A phenylalanine on one helix marks the middle of this site on the GSKIP domain-containing protein from Unionidae. Acidic side chains lie to one side of it, and a stretch rich in leucine to the other.

The target sequence is: MDDEDNYSLKIEANEIVKEVSYSVNEVKVSEKLPKTKELVYLNICTKENVKLCVELSLQGYRVVSRNYDIIEEKMSESRFFETIYALLDTLSPGYRNTFSEALMMKLQGLQQQRAQKGEEST

The starting binder, a nanobody, is: QVQLQESGGGLVQAGGSLRLSCAASGTLSRVNPHGWYRQAPGKEREFVATIIRYGYTKYADSVKGRFTISRDNAKNTVYLQMNSLKPEDTAVYYCAVLDLGEEDYAYWGQGTQVTVSS

Structure prediction before any mutation:
């Protein structure tokens, strides 16, 4: 039995970026703000062209500013979301309305890339 | 390499129910959204439902309230419970998984026929 969980918020943040990238205009892990096992920041530009800096901690996800790579103490949001999906569903109608379609396009695109490379098996 | 095996399709009367299963064999990365898609004769394949991390789900408007996607992580299996079926739900249903690891891969099942008679 593994005594140590290999999972960290740095890994979770990278996985989140991959998963939601097709439903926002931009999402990246901040390279200027702290990045530890227990604290990571995400820079997100929604489909509405709203920039957000989102704190990911053991308490969940919260907006810490409306700019990249900045923590604004006066604009600190009081609400933590349990998941990035709940945060984006609440704050971005464009994410809410296009997530499923973006995922479909990604699945079809990857299948098409395999066919163009001449793969014959499933 | 991952293989998807679908089951649970068949013929059912309008108003009836079916439960589709999609079992994945092989090793998937930690980020692997699952979805159900369908294709009726002469139409393009369309989205039905998806399930991602923490059990978060999304549905096409045409199936909301009637279909439920769920996942059993221990069995590596995703289910689609289809209630209140209509003739318009007649299609080949495909499960798919998007495996987002070091490289991205898409896997599709071979499909299972669902036929809803009026």
């Amino acid at each position: 039995m593994d005594d140590e969980d290999n999972y960290s918020l740095k890994i979770e943040a990278n996985e989140i970026v991959k998963e939601v990238s097709y439903s926002v205009n931009e999402v990246k892990v901040s390279e200027k703000l702290p990045k530890t096992k227990e604290l990571v920041y995400l820079n997100i530009c929604t489909k509405e062209n709203v920039k957000l800096c989102v704190e990911l901690s053991l308490q969940g996800y919260r907006v810490v500013s409306r700019n990249y790579d900045i923590i604004e103490e006066k604009m600190s949001e009081s609400r933590f979301f349990e998941t990035i999906y709940a945060l984006l569903d609440t704050l971005s109608p464009g994410y809410r309305n296009t997530f499923s379609e973006a995922l479909m396009m990604k699945l079809q695109g990857l299948q098409q890339q395999r066919a163009q490379k001449g793969e014959e098996s499933t | 390499q991952v293989q998807l095996q679908e089951s649970g399709g068949g013929l059912v009367q309008a108003g009836g129910s079916l439960r589709l299963s999609c079992a994945a064999s092989g090793t998937l990365s930690r980020v692997n959204p699952h979805g159900w898609y369908r294709q009726a004769p002469g139409k393009e394949r369309e989205f039905v439902a998806t399930i991602i991390r923490y059990g978060y789900t999304k549905y096409a408007d045409s199936v909301k309230g009637r279909f439920t996607i769920s996942r059993d992580n221990a069995k590596n299996t995703v289910y689609l419970q289809m209630n209140s079926l209509k003739p318009e739900d007649t299609a080949v249903y495909y499960c798919a998984v998007l495996d987002l690891g070091e490289e991205d891969y898409a896997y599709w099942g071979q499909g299972t026929q669902v036929t809803v008679s009026s």

Every interface here is a computed model, and every effect on binding is predicted from such models rather than measured. Numbering is sequential along each chain, not by an antibody scheme.

At the start, the binder's CDR1 and CDR2 loops cover target Glu12, Glu15, Glu19, Tyr85, Asp89 and that phenylalanine, Phe99. CDR3 and part of the framework lie along the helix around target Leu107. Each step mutates the incumbent, the best binder so far.

The first step combines Y54I, Y56F and L100T. Binder Tyr54 hydrogen-bonds to target Glu12 and touches Thr83, Tyr56 rests on target Tyr85 and bonds to Asp89, and Leu100 grazes target Lys18 and Glu19. The set is predicted to be harmful and is dropped. The variant has no reliable pose, so blaming the lost tyrosine hydroxyls is only a guess.

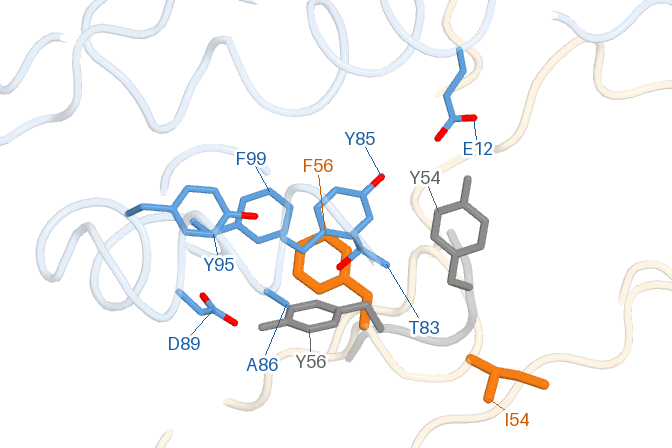
Y56F and Y54I are overlaid on the earlier pose near target Glu12, Tyr85 and Asp89, with old side chains gray, new ones orange and target residues blue. Throughout, dashed lines are the polar contacts of just the one model drawn; the discussion ignores those that don't recur across predictions.

Next, V31Y replaces a CDR1 valine lying against target Glu15 and Glu19. It is computed to be strongly unfavorable. The binder cannot be placed with confidence, perhaps because a tyrosine ring needs more room than this spot offers.

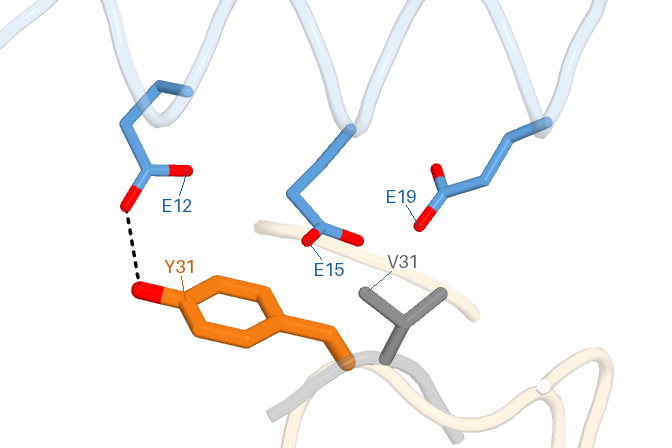
V31Y is shown beside target Glu12, Glu15 and Glu19.

P33I, K58R and Y105R change each of the CDRs. Binder Pro33 touches target Glu19, Lys58 pairs with target Asp89 and leans on Phe99, and Tyr105 just reaches target Leu110. Together they are predicted to be helpful, and all are carried forward. Ile33 meets target Tyr22 and Leu103, Arg58 adds a hydrogen bond to the backbone of target Arg96, and Arg105 sits near the like charge of target Arg114. Binder Arg53, already paired with target Glu15, gains salt bridges to Glu12 and Glu19. The new packing and charge pairing may both contribute, but no mutation is tested alone.

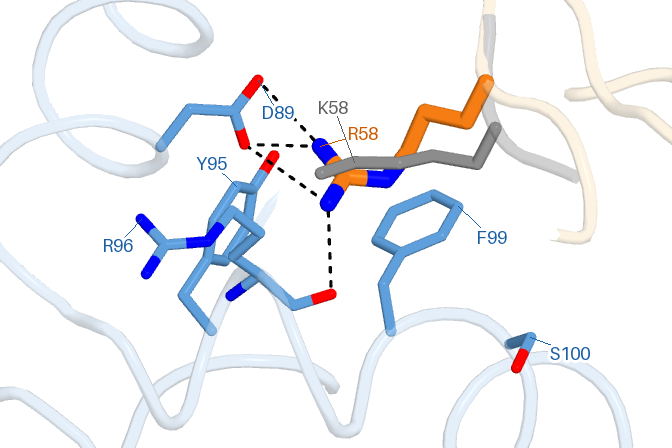
K58R is shown with target Asp89, Arg96 and Phe99.

R30G and R53S replace the arginines facing those glutamates: binder Arg30 pairs with target Glu15, and Arg53 with the whole cluster. The pair is predicted to be very harmful. Gly30 makes no lasting contact, and Ser53 manages only a hydrogen bond to target Glu19. Removing positive charge opposite so acidic a patch is the likely cost.

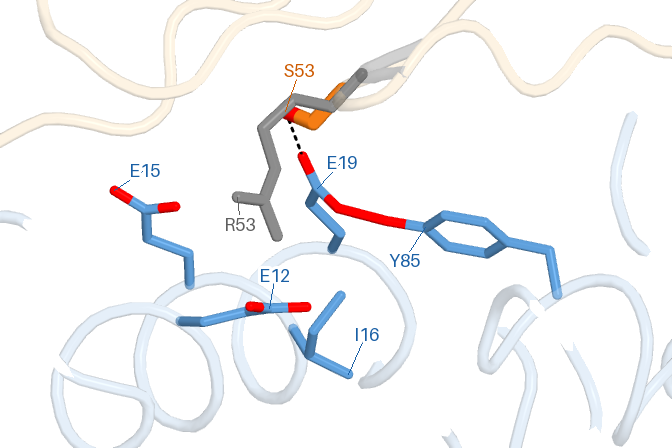
R53S is shown facing target Glu12, Glu15 and Glu19.

In CDR2, I52V shortens the side chain on target Tyr85, while R53K swaps the arginine spanning the glutamates for lysine. This step is computed to be unfavorable. Val52 still touches target Tyr85, but Lys53 forms a salt bridge only with target Glu15, alongside a backbone hydrogen bond to Glu19. Arginine's broad guanidinium group probably serves neighboring carboxylates better than a lysine amine can, though the valine may share the blame.

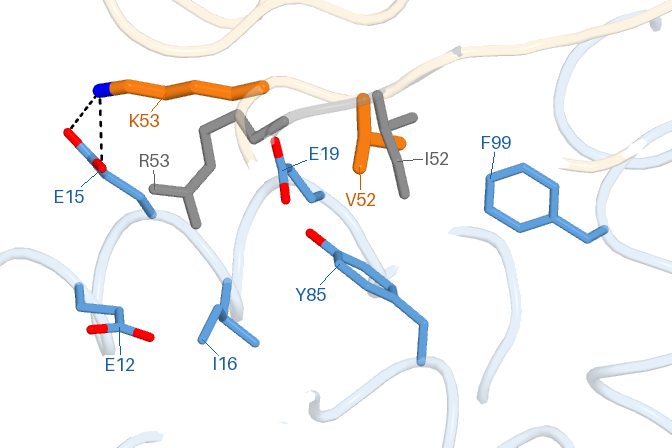
R53K and I52V are shown with target Glu12, Glu15, Glu19 and Tyr85.

R58F puts a ring in place of the CDR2 arginine that engages target Asp89, Phe99 and the Arg96 backbone. It is predicted to be harmless but no gain, so the incumbent stays. Phe58 nestles against target Tyr95, Arg96 and Phe99, suggesting that added packing can roughly repay the lost polar bonds.

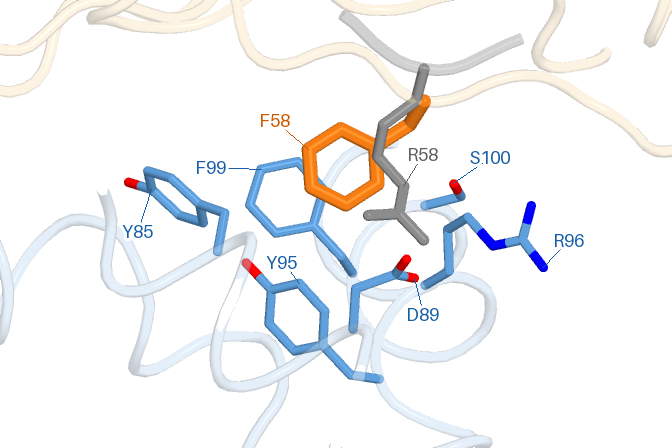
R58F is shown among target Asp89, Tyr95, Arg96 and Phe99.

T50V and I52F alter CDR2 residues resting on target Phe99 and Tyr85, respectively. The combination is computed to be favorable and becomes the incumbent. Val50 stays on target Phe99, and Phe52 reaches both rings. Valine resembles threonine with a methyl in place of the hydroxyl, which plausibly suits a nonpolar neighbor.

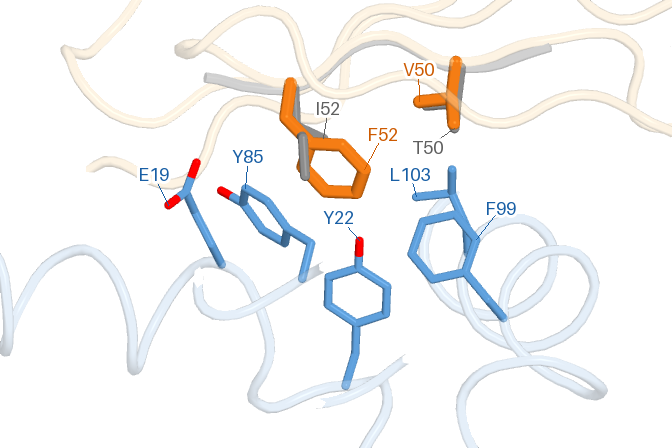
I52F and T50V are shown against target Tyr85 and Phe99.

F52I then restores isoleucine where phenylalanine spans target Tyr85 and Phe99. The predicted effect is neutral, and Phe52 is retained. Ile52 touches only target Tyr85, while binder Ile33 regains a contact with target Leu103 lost in the previous step. Since Val50 does about as well without the new ring, T50V probably supplies most of that step's gain.

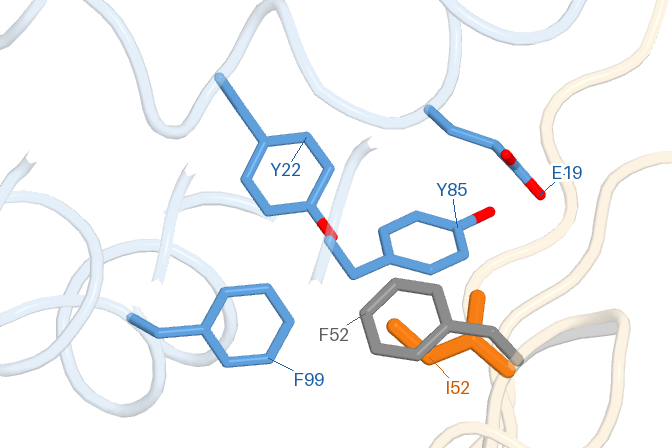
F52I is shown near target Tyr22, Tyr85 and Phe99.

Y54E comes with A106L. Binder Tyr54 hydrogen-bonds to target Glu12, and Ala106 in CDR3 lies on target Leu107 and Leu110. The result is computed to be highly unfavorable. Leu106 keeps the same partners, but Glu54 brings a negative charge close to target Glu12, which also loses its salt bridge with binder Arg53. Repulsion is a likely cause, although crowding by the leucine is not excluded.

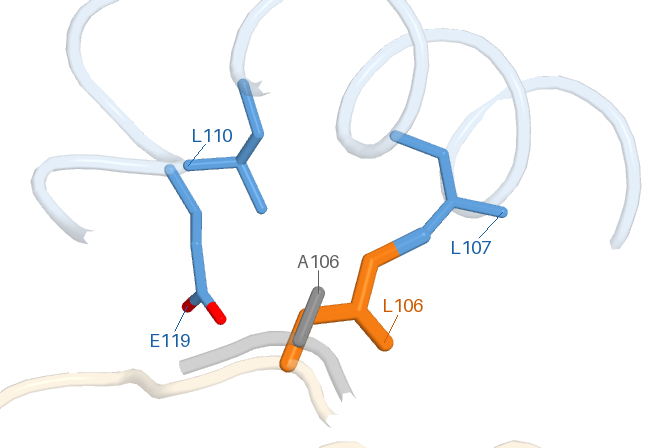
A106L is shown beside target Leu107 and Leu110.

The next step joins Y56S, R58L and G101N. Binder Tyr56 and Arg58 both bond to target Asp89 and lie against Tyr85 and Phe99, respectively, while Gly101 makes a backbone hydrogen bond to target Lys18. These mutations are predicted to be severely harmful. No dependable pose emerges. Leaving target Asp89 without partners could matter, as could losing glycine's flexibility.

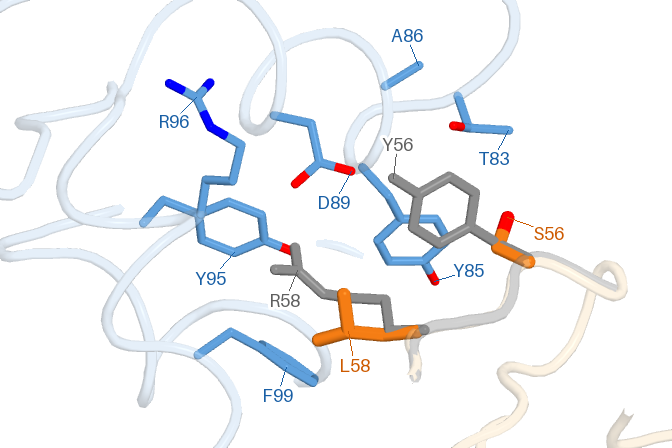
R58L and Y56S are overlaid on the earlier pose by target Tyr85, Asp89 and Phe99.

R53N changes only the arginine that bridges target Glu12, Glu15 and Glu19. It is predicted to be harmful. Asn53 has a backbone hydrogen bond to target Glu19 and no salt bridges. With no companion mutation to confuse matters, this points to a need for a long, positive side chain.

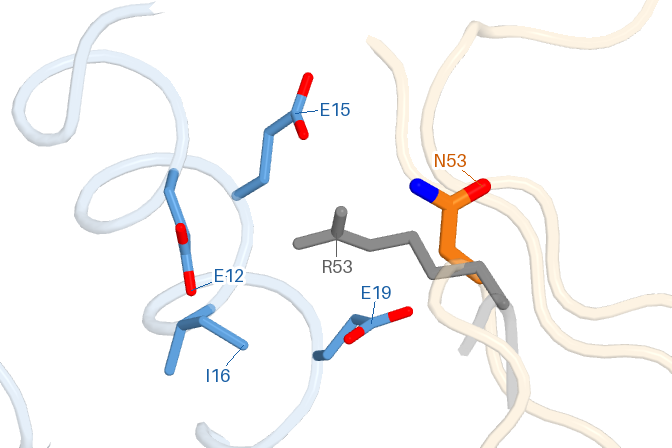
R53N is shown opposite target Glu12, Glu15 and Glu19.

Y54H and L100I act on the tyrosine bonded to target Glu12 and the CDR3 leucine that now touches target Lys18 and makes a backbone hydrogen bond to it. They are computed to be unfavorable. His54 preserves the tyrosine's contacts, and Ile100 keeps the packing without the bond. Binder Leu98 also leaves target Tyr22, but these small shifts do not reveal which mutation is responsible.

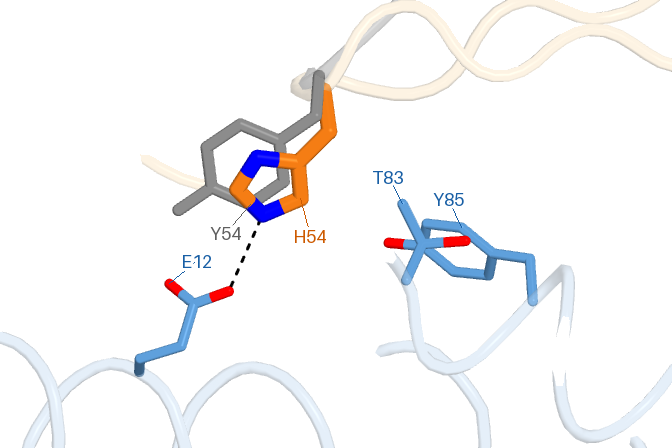
Y54H is shown with target Glu12, Thr83 and Tyr85.

R58K returns lysine to the position where arginine contacts target Asp89, Arg96 and Phe99. This reversal is predicted to be helpful and gives a new incumbent. Lys58 keeps the salt bridge and the packing but lacks the bond to the target's Arg96 backbone, so the contacts do not explain the gain. K58R may simply have been a passenger when it arrived with P33I and Y105R.

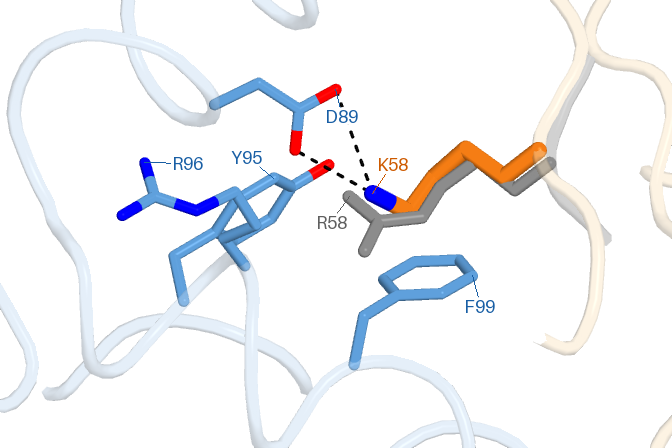
R58K is shown next to target Asp89, Arg96 and Phe99.

L100F enlarges the CDR3 leucine lying against target Lys18. It is predicted to be harmless, with no advantage, and leucine stays. Phe100 touches target Glu19 as well as Lys18, a reminder that an added contact need not improve predicted binding.

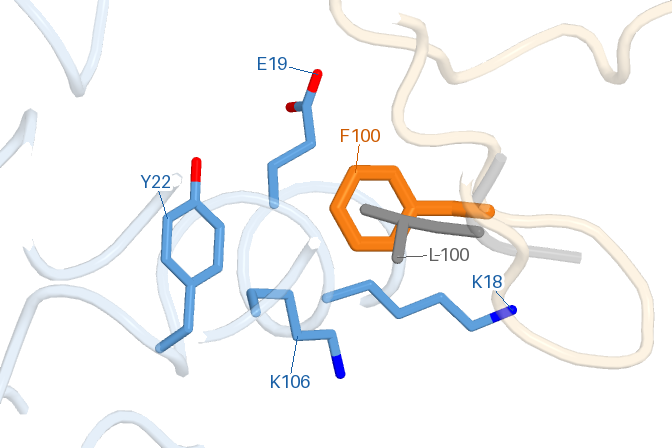
L100F is shown near target Lys18, Glu19 and Tyr22.

R30L and D104Y each replace a charged residue. Binder Arg30 pairs with target Glu15, and Asp104 pairs with target Lys106 while touching Leu110. The step is computed to be strongly unfavorable. Its pose is too uncertain to read, though neither new side chain could form the old salt bridge.

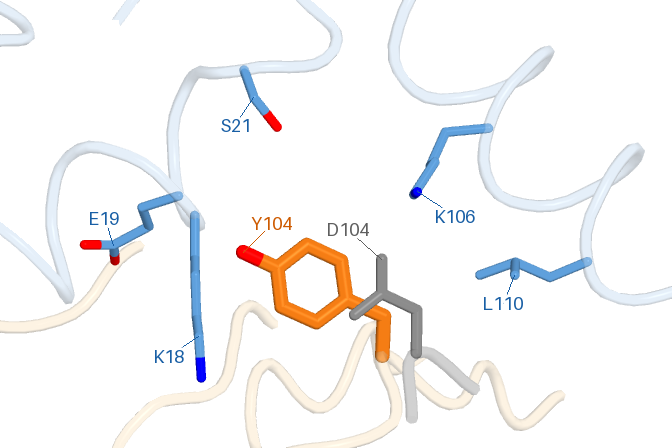
D104Y is overlaid on the earlier pose beside target Lys106 and Leu110.

V31N and V50Y change the valine on target Glu15 and Glu19 and the valine on target Phe99. This pairing is predicted to be very harmful, again without a trustworthy pose. Both positions may prefer compact, nonpolar side chains, which would also fit V31Y, but the effects cannot be separated here.

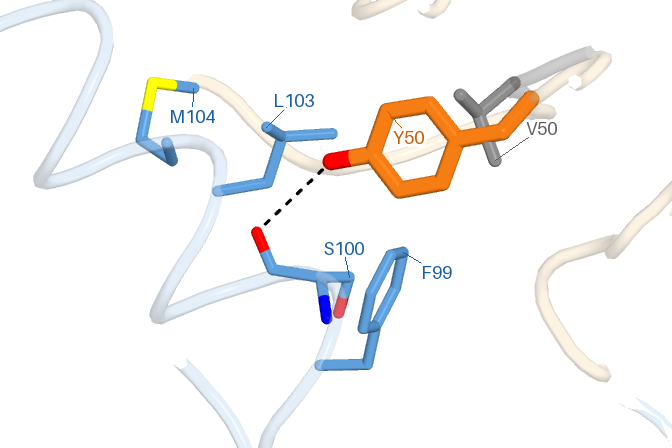
V50Y is shown with target Phe99, Leu103 and Met104.

R53N is now tried on the incumbent carrying Lys58, where Arg53 still spans target Glu12, Glu15 and Glu19. This time it is computed to be highly unfavorable. Asn53 again offers just a backbone hydrogen bond to target Glu19. Binder Arg30 and Tyr54 add contacts with target Glu15, apparently too little to replace the salt bridges.

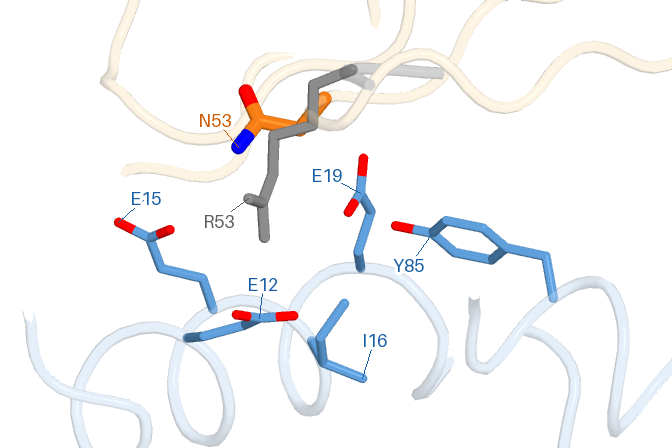
R53N is shown with target Glu12, Glu15, Ile16 and Glu19.

R30S, V50T and Y54D alter the binder's partners for target Glu15, Phe99 and Glu12, respectively. The trio is predicted to be harmful. Ser30 holds target Glu15 by a hydrogen bond instead of a salt bridge, Thr50 remains on target Phe99, and Asp54 leaves target Glu12 for Tyr85. A poorer charge match and the return of the threonine hydroxyl may both count against it.

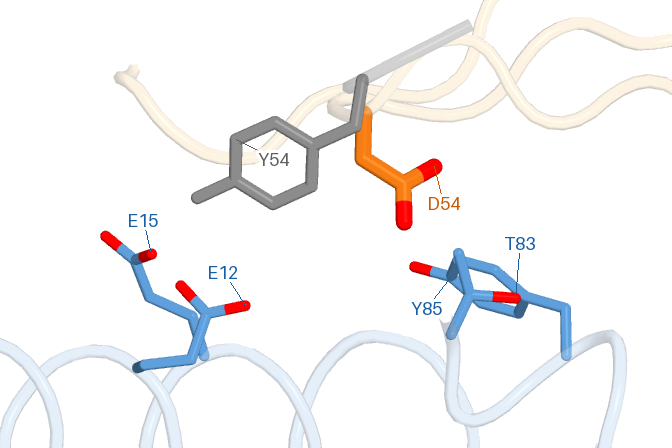
Y54D is shown near target Glu12, Glu15 and Tyr85.

The best design overall is the incumbent produced by R58K. It carries P33I, T50V, I52F and Y105R, has a confidently modelled interface, and is predicted to bind far better than the start.

Its sequence is: QVQLQESGGGLVQAGGSLRLSCAASGTLSRVNIHGWYRQAPGKEREFVAVIFRYGYTKYADSVKGRFTISRDNAKNTVYLQMNSLKPEDTAVYYCAVLDLGEEDRAYWGQGTQVTVSS

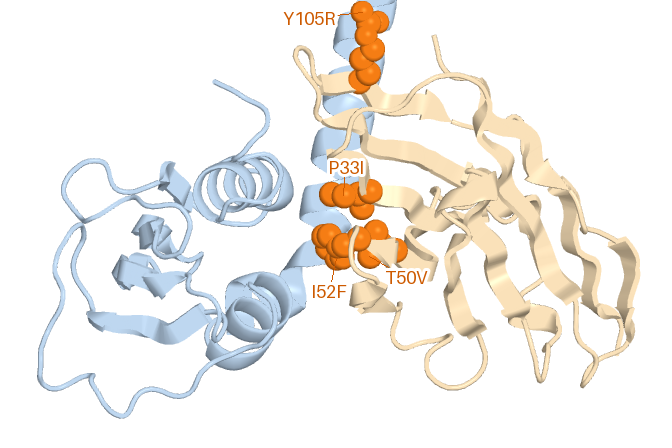
The final complex is shown with the target pale blue, the binder pale orange and the side chains that differ from the start as orange spheres.

The predictions favor, most clearly, positive charge facing target Glu12, Glu15 and Glu19. Arginine at binder position 53 is central, since every variant lacking it falls behind. Binder Arg30 and Tyr54 appear to support it, and Tyr56 and Asp104 supply partners for target Asp89 and Lys106, although these residues are changed only in combinations.

Around target Tyr22, Tyr85 and Phe99, the predictions favor nonpolar packing: isoleucine at binder position 33, valine at 50, and either phenylalanine or isoleucine at 52. At 58, lysine is preferred to arginine, and phenylalanine does about as well as arginine. Binder Tyr37, Leu98, Ala106 and Trp108 cover the helix around target Leu107 in both the starting and final designs, while position 100 accepts leucine or phenylalanine.

The predictions argue against a short, neutral residue at binder position 53 and a bulky ring at 31. Less directly, they also discourage an acid at 54, tyrosine at 50, and stripping away the polar partners of target Glu15, Asp89 and Lys106.